# Shaping a nanobody against the KH domain of ribosomal protein uS3

The surface this nanobody covers is made of helices, beta strands and connecting loops, with hydrophobic side chains lying among charged ones. It belongs to the type-2 KH domain of small ribosomal subunit protein uS3 from Coxiella burnetii.

Target sequence: VRQLLQKRLKGAAVSRIQIERPARNAKIIIHSARPGVIIGKKGGEIEALRDEIFKVMKVPVHITIEEVR

Starting nanobody: EVQLVESGGGLVQPGGSLRLSCAASGFTLYPPHEIGWVRRAPGKGEELVARIYLYDGSTSYADSVKGRFTISADISKNTAYLQMNSLRVEDTAVYYCAKDLVFFSSGRIYAAYWGQGTLVTVSS

Co-folded model of the target and the binder:
Amino acid sequence: VRQLLQKRLKGAAVSRIQIERPARNAKIIIHSARPGVIIGKKGGEIEALRDEIFKVMKVPVHITIEEVR
Amino acid sequence: EVQLVESGGGLVQPGGSLRLSCAASGFTLYPPHEIGWVRRAPGKGEELVARIYLYDGSTSYADSVKGRFTISADISKNTAYLQMNSLRVEDTAVYYCAKDLVFFSSGRIYAAYWGQGTLVTVSS
């Protein structure tokens, strides 16, 4: 999952990716200076990312963005 | 193409009940996704009220509404619901249905799709 995130988030100025698996869920915290790149136009990129993570992990995916300056 | 349409808002007295509906079109409610209700009082920030994970139906609620509000989804009707009981004046807000919430550590909430909002006013 981490390698998938690193590949998909190239260009988003990501400094750190935290992955937690609480209670049969996936919590993913992305530290980025460019959260708009992660989200994409009308959320297209973040929706595709969520789908890919679900295919790997088979659990609900919760995404949090930590904005970095 | 993707639309969320809220309904069910209105004026209600404290202690009353309302049920909000969020009808989805242009997409099928689908297991890796979630539907949430976010409310915004005039001049205030956004507060996540409830969300439901479509994979297993699990729910989470804001502490301010636990025990009073119930979120549910009917996948066959492509619709999510928020049952609001024991309403209080402080529940007054515009309630938005949202798909696939993204939280910012600052407290901001982003979603790819928002409904237009339905006003709930709790006043005697």

All structures and outcomes here come from computational prediction, and none is measured. Residues are numbered sequentially along each chain, without an antibody numbering scheme. Each candidate is built on, and compared with, the best design so far. CDR1, CDR2 and CDR3 are the nanobody's binding loops.

## Leu54Ile/Val102Phe/Phe103Leu

Q: What does Leu54Ile/Val102Phe/Phe103Leu do to the starting nanobody?

A: It is predicted to weaken binding and is dropped. The changes reshape a hydrophobic side chain in CDR2 and shift an aromatic ring one place along CDR3. Neither this candidate nor the start can be placed reliably on the target, so contacts offer no explanation.

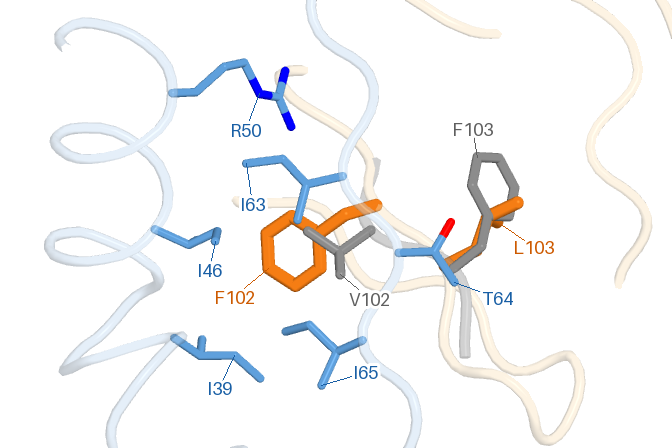
Val102Phe/Phe103Leu near target Ile39, Ile46, Ile63 and Ile65, with old side chains gray, new ones orange and target residues blue. Dashes in these pictures mark polar contacts in a single prediction; a bond that most other predictions lack is treated as absent in the text.

## His33Lys/Lys99Ile

Q: His33Lys/Lys99Ile adds a lysine to CDR1 and removes one from CDR3. What follows?

A: Predicted binding is essentially unchanged, and the start is retained. Relocating the positive charge leaves the nanobody's position as uncertain as before.

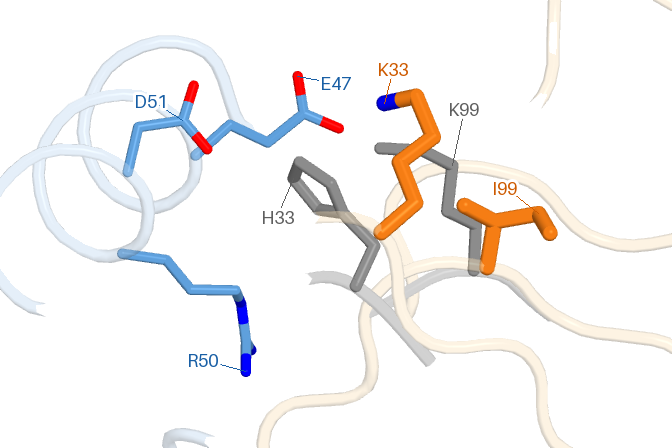
His33Lys/Lys99Ile with target Glu47, Arg50 and Asp51.

## Asp100Glu/Ala112Phe

Q: How does Asp100Glu/Ala112Phe in CDR3 fare?

A: The pair is predicted to impair binding and is set aside. It lengthens an acidic side chain and replaces a methyl group with a bulky aromatic one. Without a dependable model of the complex, the cause stays open.

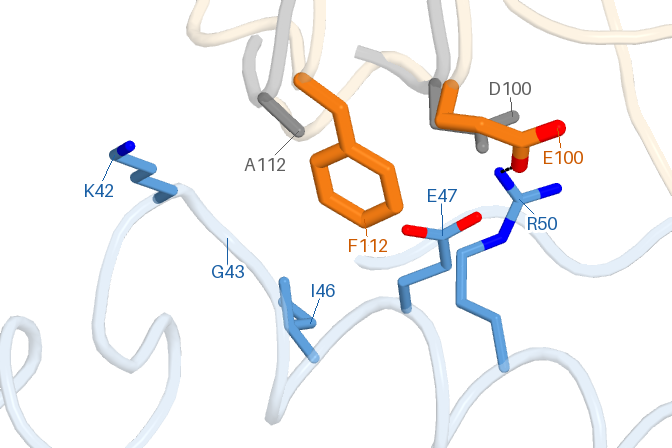
Asp100Glu/Ala112Phe with target Lys42, Ile46, Glu47 and Arg50.

## Arg108Lys/Tyr110Phe

Q: What comes of Arg108Lys/Tyr110Phe, also in CDR3?

A: Binding is predicted to stay about the same, so the start remains the best design so far. These conservative changes preserve a positive charge and an aromatic ring, and no clear binding arrangement emerges.

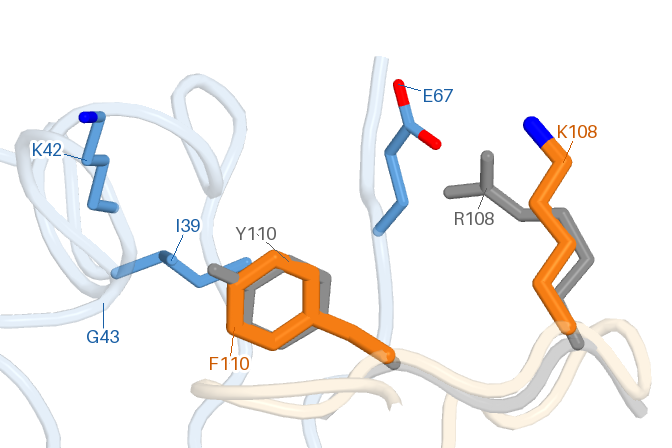
Arg108Lys/Tyr110Phe with target Ile39, Lys42, Gly43 and Glu67.

## Asp56Leu/Asp100Leu

Q: What happens when Asp56Leu/Asp100Leu replaces an acid in each of CDR2 and CDR3?

A: It is predicted to strengthen binding greatly, and both changes are kept. The nanobody now takes a definite position. Yet its Leu56 makes no consistent target contact and its Leu100 only grazes target Arg50, so their contacts do not explain the gain. Shedding two negative charges may ease the approach to target Glu47 and Asp51, or the loops may adopt a more suitable shape. Neither change can be credited alone.

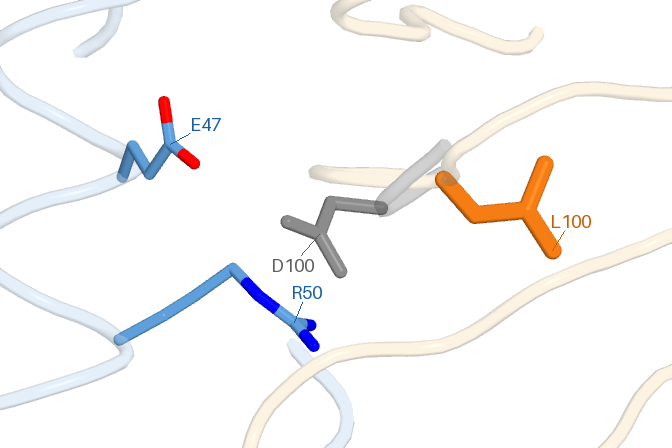
Asp100Leu with target Glu47 and Arg50.

## Tyr30Arg/Phe103Leu

Q: What is the effect of Tyr30Arg/Phe103Leu?

A: This candidate is predicted to improve binding and becomes the best design so far. In CDR1, Tyr30 has no regular partner, whereas Arg30 forms a salt bridge with target Asp51. In CDR3, Leu103 keeps the backbone hydrogen bonds that Phe103 makes with target Ile63 and Ile65.

Binder Pro31, Pro32 and Val102 gain contacts with target Phe54, Asp51 and Ile39, respectively, while binder Tyr53 and Leu101 lose their packing against target Phe54 and Arg50. The salt bridge is a plausible contributor, though its effect is not isolated.

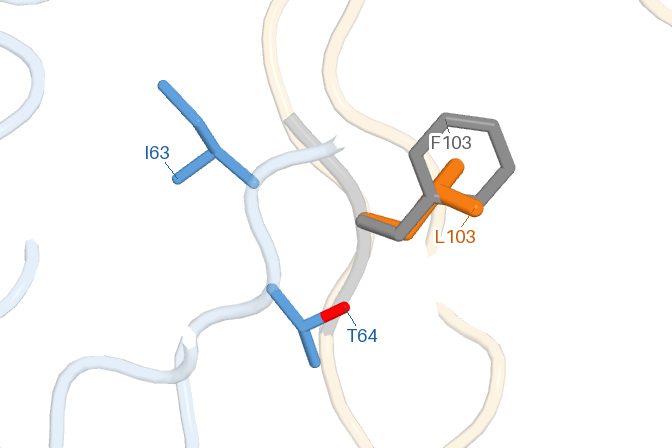
Phe103Leu with target Ile63 and Thr64.

## Leu100Val/Ser105Thr

Q: Leu100Val/Ser105Thr brings two beta-branched side chains into CDR3. How does it compare?

A: Predicted binding holds about level, and the pair is not adopted. Binder Val100, like the leucine, only brushes target Arg50. Binder Thr105 keeps the backbone bond to target Ile65 and still rests against Glu66, losing serine's hydrogen bond to that glutamate but adding contact with target Thr64.

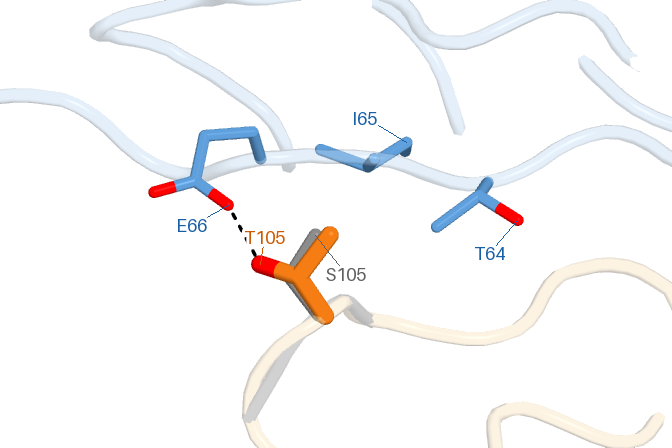
Ser105Thr with target Thr64, Ile65 and Glu66.

## Tyr55Pro/Phe104Leu

Q: How does the design respond to Tyr55Pro/Phe104Leu?

A: Binding is predicted to weaken sharply, so the pair is discarded. Tyr55 in CDR2 lies against target Phe54, Lys58, Val59 and Pro60, and proline maintains none of these contacts. Phe104 in CDR3 reaches target Pro35, Ile39 and Ile65, while leucine reaches only Ile65. Binder Leu103 also loses its bond to target Ile63, and binder Tyr110 its hold on target Gly43. The rings probably cover surface that smaller side chains cannot.

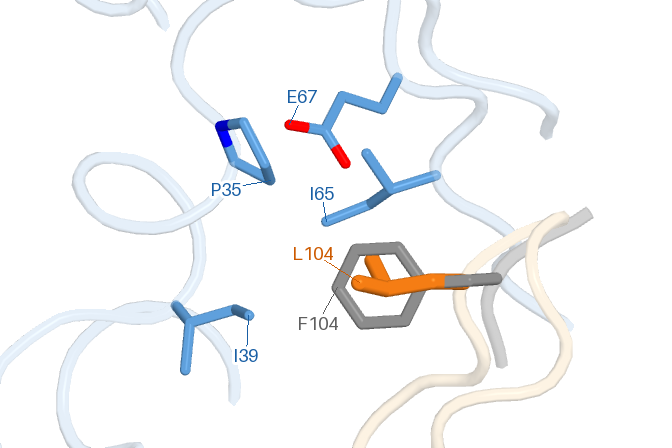
Phe104Leu with target Pro35, Ile39, Ile65 and Glu67.

## Tyr53Glu/Leu101Tyr/Val102Phe

Q: Where does Tyr53Glu/Leu101Tyr/Val102Phe lead?

A: It is predicted to impair binding severely and is not kept. Beforehand, Tyr53 in CDR2 touches target Pro60, Val61 and His62. In CDR3, Leu101 fits against target Gly43, Ile46 and Glu47, and Val102 against target Ile39, Ile63, Thr64 and Ile65. Afterward, the nanobody has no reliable placement. Two new rings may crowd this region, but the three effects cannot be separated.

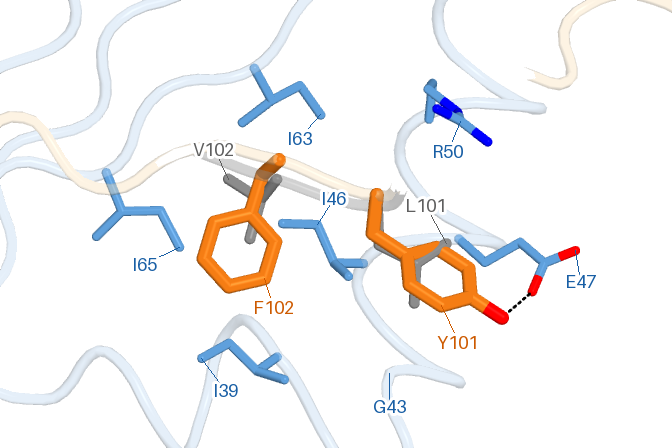
Leu101Tyr/Val102Phe with target Ile39, Ile46, Glu47, Ile63 and Ile65.

## Leu103Asn/Ser105Thr

Q: What does Leu103Asn/Ser105Thr do in CDR3?

A: The changes are predicted to weaken binding greatly and are dropped. Both positions retain their backbone bonds to the target strand, although Thr105 lacks the hydrogen bond to target Glu66. Elsewhere, binder Pro32 and Ser58 lose hydrogen bonds to target Arg50 and Asn25, and binder Arg51 leaves target His62.

Since Ser105Thr is tolerated alongside Leu100Val, suspicion falls on Asn103. Asparagine favors a strand conformation less than leucine or phenylalanine does, which could unsettle the loop.

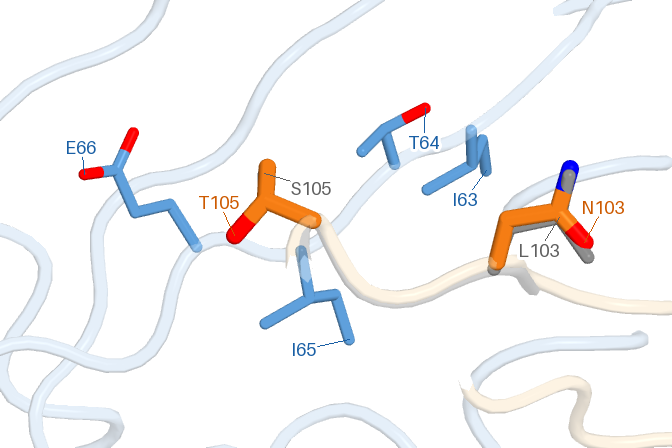
Leu103Asn/Ser105Thr with target Ile63, Thr64, Ile65 and Glu66.

## Leu101Val/Phe104Met

Q: Leu101Val/Phe104Met keeps both CDR3 positions hydrophobic. What is the result?

A: It is predicted to impair binding heavily and is rejected. Binder Leu101 lies along target Ile46 and Glu47, with its backbone bonded to Arg50, and binder Phe104 covers the patch around target Ile39. With valine and methionine, no trustworthy complex emerges. Reach and shape seem to matter here as well as hydrophobicity.

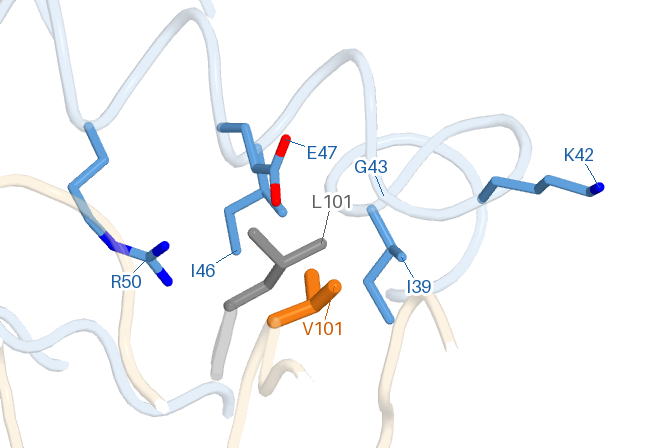
Leu101Val with target Gly43, Ile46, Glu47 and Arg50.

## Tyr53Glu/Leu103Ser/Phe104Arg

Q: How does Tyr53Glu/Leu103Ser/Phe104Arg turn out?

A: Binding is predicted to weaken drastically, and the best design so far stands. Binder Tyr53 beside target Pro60, binder Leu103 along the target strand and binder Phe104 on the hydrophobic patch all give way to more polar residues, and the placement becomes uncertain. Arginine on a nonpolar patch is one likely cost, though no single change is shown to be responsible.

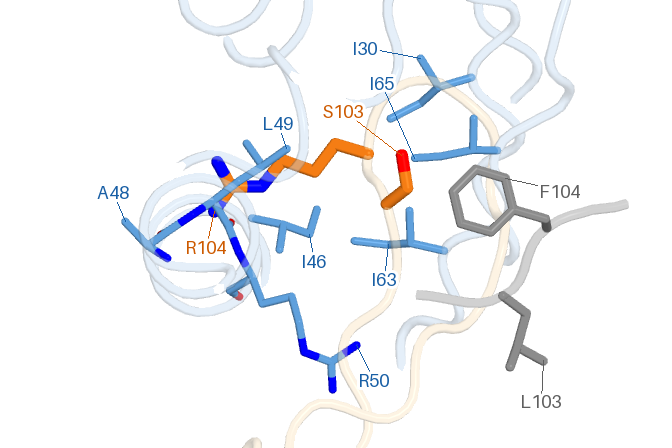
Leu103Ser/Phe104Arg overlaid on the earlier design's pose, with target Ile46, Arg50, Ile63 and Ile65.

## Arg51Asn/Tyr55Asp/Leu100Tyr

Q: What follows from Arg51Asn/Tyr55Asp/Leu100Tyr?

A: This set is predicted to impair binding greatly and is left behind. The original CDR2 residues Arg51 and Tyr55 meet target His62 and the Phe54 patch, respectively, while Leu100 in CDR3 hardly reaches the target. The candidate has no well-defined binding position. Together with the Tyr55Pro candidate, this suggests that the ring at 55 matters, although other changes accompany its removal both times.

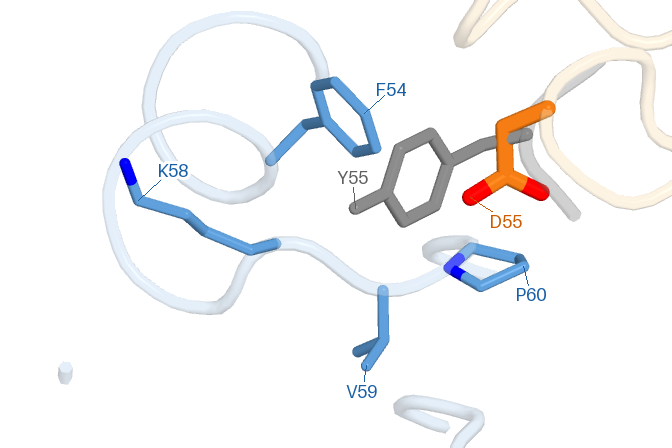
Tyr55Asp with target Phe54, Lys58, Val59 and Pro60.

## Pro32Tyr/Glu34Gln

Q: What happens with Pro32Tyr/Glu34Gln in CDR1?

A: The pair is predicted to weaken binding by a wide margin and is not retained. Binder Pro32 nestles against target Asp51 and Phe54, and its backbone bonds to Arg50. Binder Glu34 forms a salt bridge with target Arg50 and a hydrogen bond with His62. Once both are replaced, the complex cannot be modelled with confidence, perhaps through loss of proline's compact rigidity, the charge, or both.

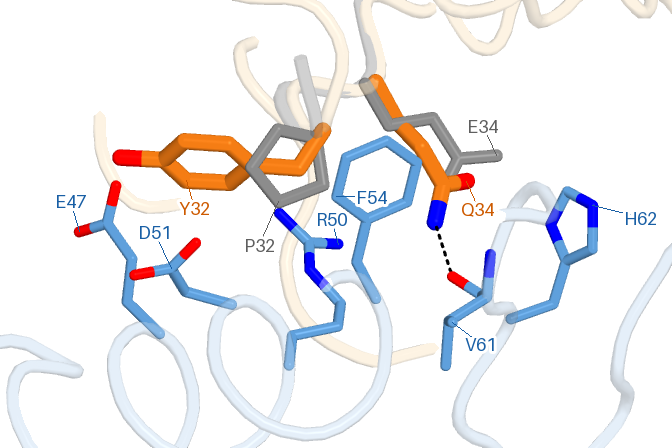
Pro32Tyr/Glu34Gln with target Arg50, Asp51, Phe54 and His62.

## Tyr53Glu/Leu54Ile/Ser105Thr

Q: How does Tyr53Glu/Leu54Ile/Ser105Thr fare?

A: It is predicted to strengthen binding, and all three changes are carried forward. In CDR2, Glu53 keeps only target Pro60 of the tyrosine's partners, and position 54 has no lasting target contact before or after. In CDR3, Thr105 retains the backbone bond to target Ile65 and the packing against Glu66, without the hydrogen bond to Glu66.

Binder Val102 gains target Ile46, but binder Glu34 loses its bonds to target Arg50 and His62, and binder Tyr55 loses target Lys58. These contacts do not readily explain the gain. The result does suggest that the earlier losses involving Tyr53Glu owe more to the accompanying CDR3 changes.

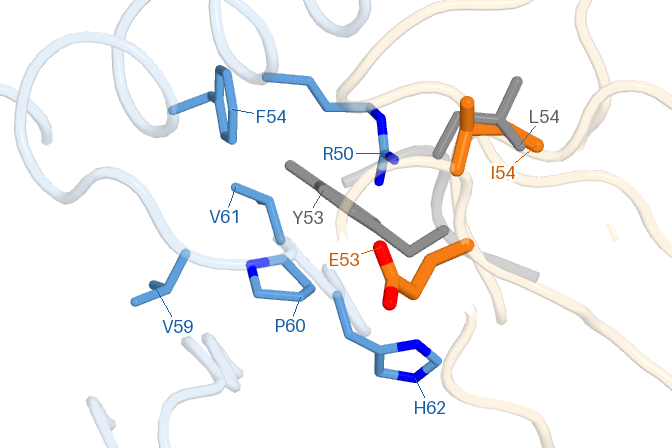
Tyr53Glu/Leu54Ile with target Phe54, Pro60, Val61 and His62.

## Glu34Trp/Val102Gln/Tyr110Arg

Q: What is the effect of Glu34Trp/Val102Gln/Tyr110Arg?

A: The candidate is predicted to impair binding severely and is discarded. Glu34 in CDR1 by now only skims the target. In CDR3, Val102 contacts target Ile46 and Ile65, and Tyr110 lies against target Ile39 and Gly43, hydrogen bonding to the glycine's backbone. The replacements leave no convincing placement. Polar groups facing isoleucines may be costly, as may tryptophan's bulk.

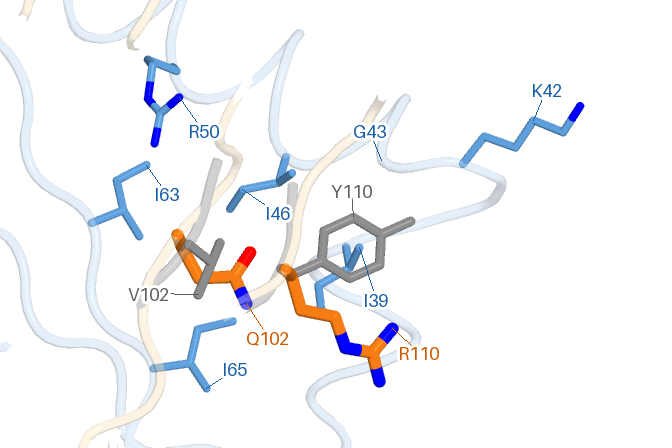
Val102Gln/Tyr110Arg with target Ile39, Gly43, Ile46 and Ile65.

## Pro32Arg/Thr105Phe/Tyr110Trp

Q: What comes of Pro32Arg/Thr105Phe/Tyr110Trp?

A: Binding is predicted to weaken greatly, and the changes are not kept. Each enlarges a binder residue already in contact: Pro32 at target Arg50, Asp51 and Phe54, Thr105 at target Ile65 and Glu66, and Tyr110 at target Ile39 and Gly43. The new arrangement is too uncertain to read. Crowding, or repulsion between binder Arg32 and target Arg50, could be responsible.

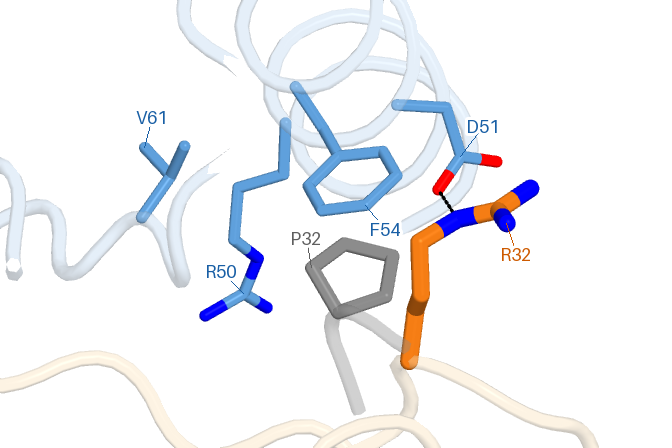
Pro32Arg with target Arg50, Asp51, Phe54 and Val61.

## The best design overall

The best design carries Tyr30Arg/Tyr53Glu/Leu54Ile/Asp56Leu/Asp100Leu/Phe103Leu/Ser105Thr. It is predicted to bind far better than the start, with moderate confidence in the modelled interface.

Its sequence: EVQLVESGGGLVQPGGSLRLSCAASGFTLRPPHEIGWVRRAPGKGEELVARIEIYLGSTSYADSVKGRFTISADISKNTAYLQMNSLRVEDTAVYYCAKLLVLFTSGRIYAAYWGQGTLVTVSS

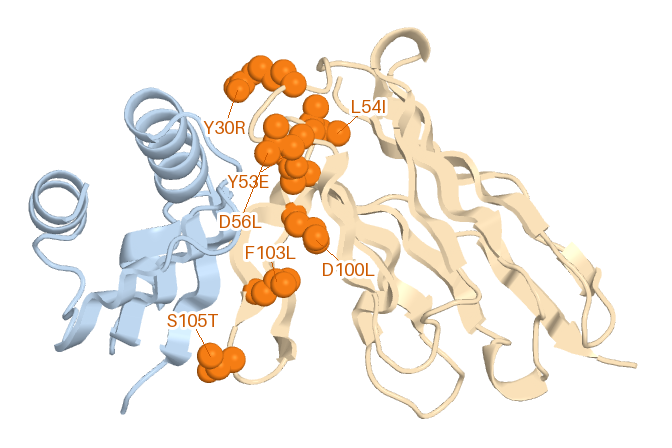
The whole complex, with the target pale blue, the binder pale orange and side chains that differ from the start as orange spheres.

## What this target wants from a binder

The predictions favor a CDR3 that pairs its backbone with the target strand, through binder positions 103 and 105 against target Ile63 and Ile65. Leucine suits 103, and serine or threonine suits 105. Around this pairing, they favor well-fitted hydrophobic side chains on the binder: Leu101 and Val102 at target Ile46, Phe104 over target Pro35, Ile39 and Ile65, and Tyr110 beside target Gly43.

A second patch, around target Phe54 and Pro60, takes the binder's compact Pro31 and Pro32, aromatic Tyr55 and aliphatic Leu56. Positive binder residues complement the acidic side chains of the helix, with Arg30 at target Asp51 and Lys99 at target Glu47.

The predictions argue against keeping aspartate at both binder positions 56 and 100, placing polar residues at 102 to 104, removing the rings at 55 and 104, and adding bulk at 32, 101 or 102. Because every candidate combines changes, these preferences for individual positions remain inferences.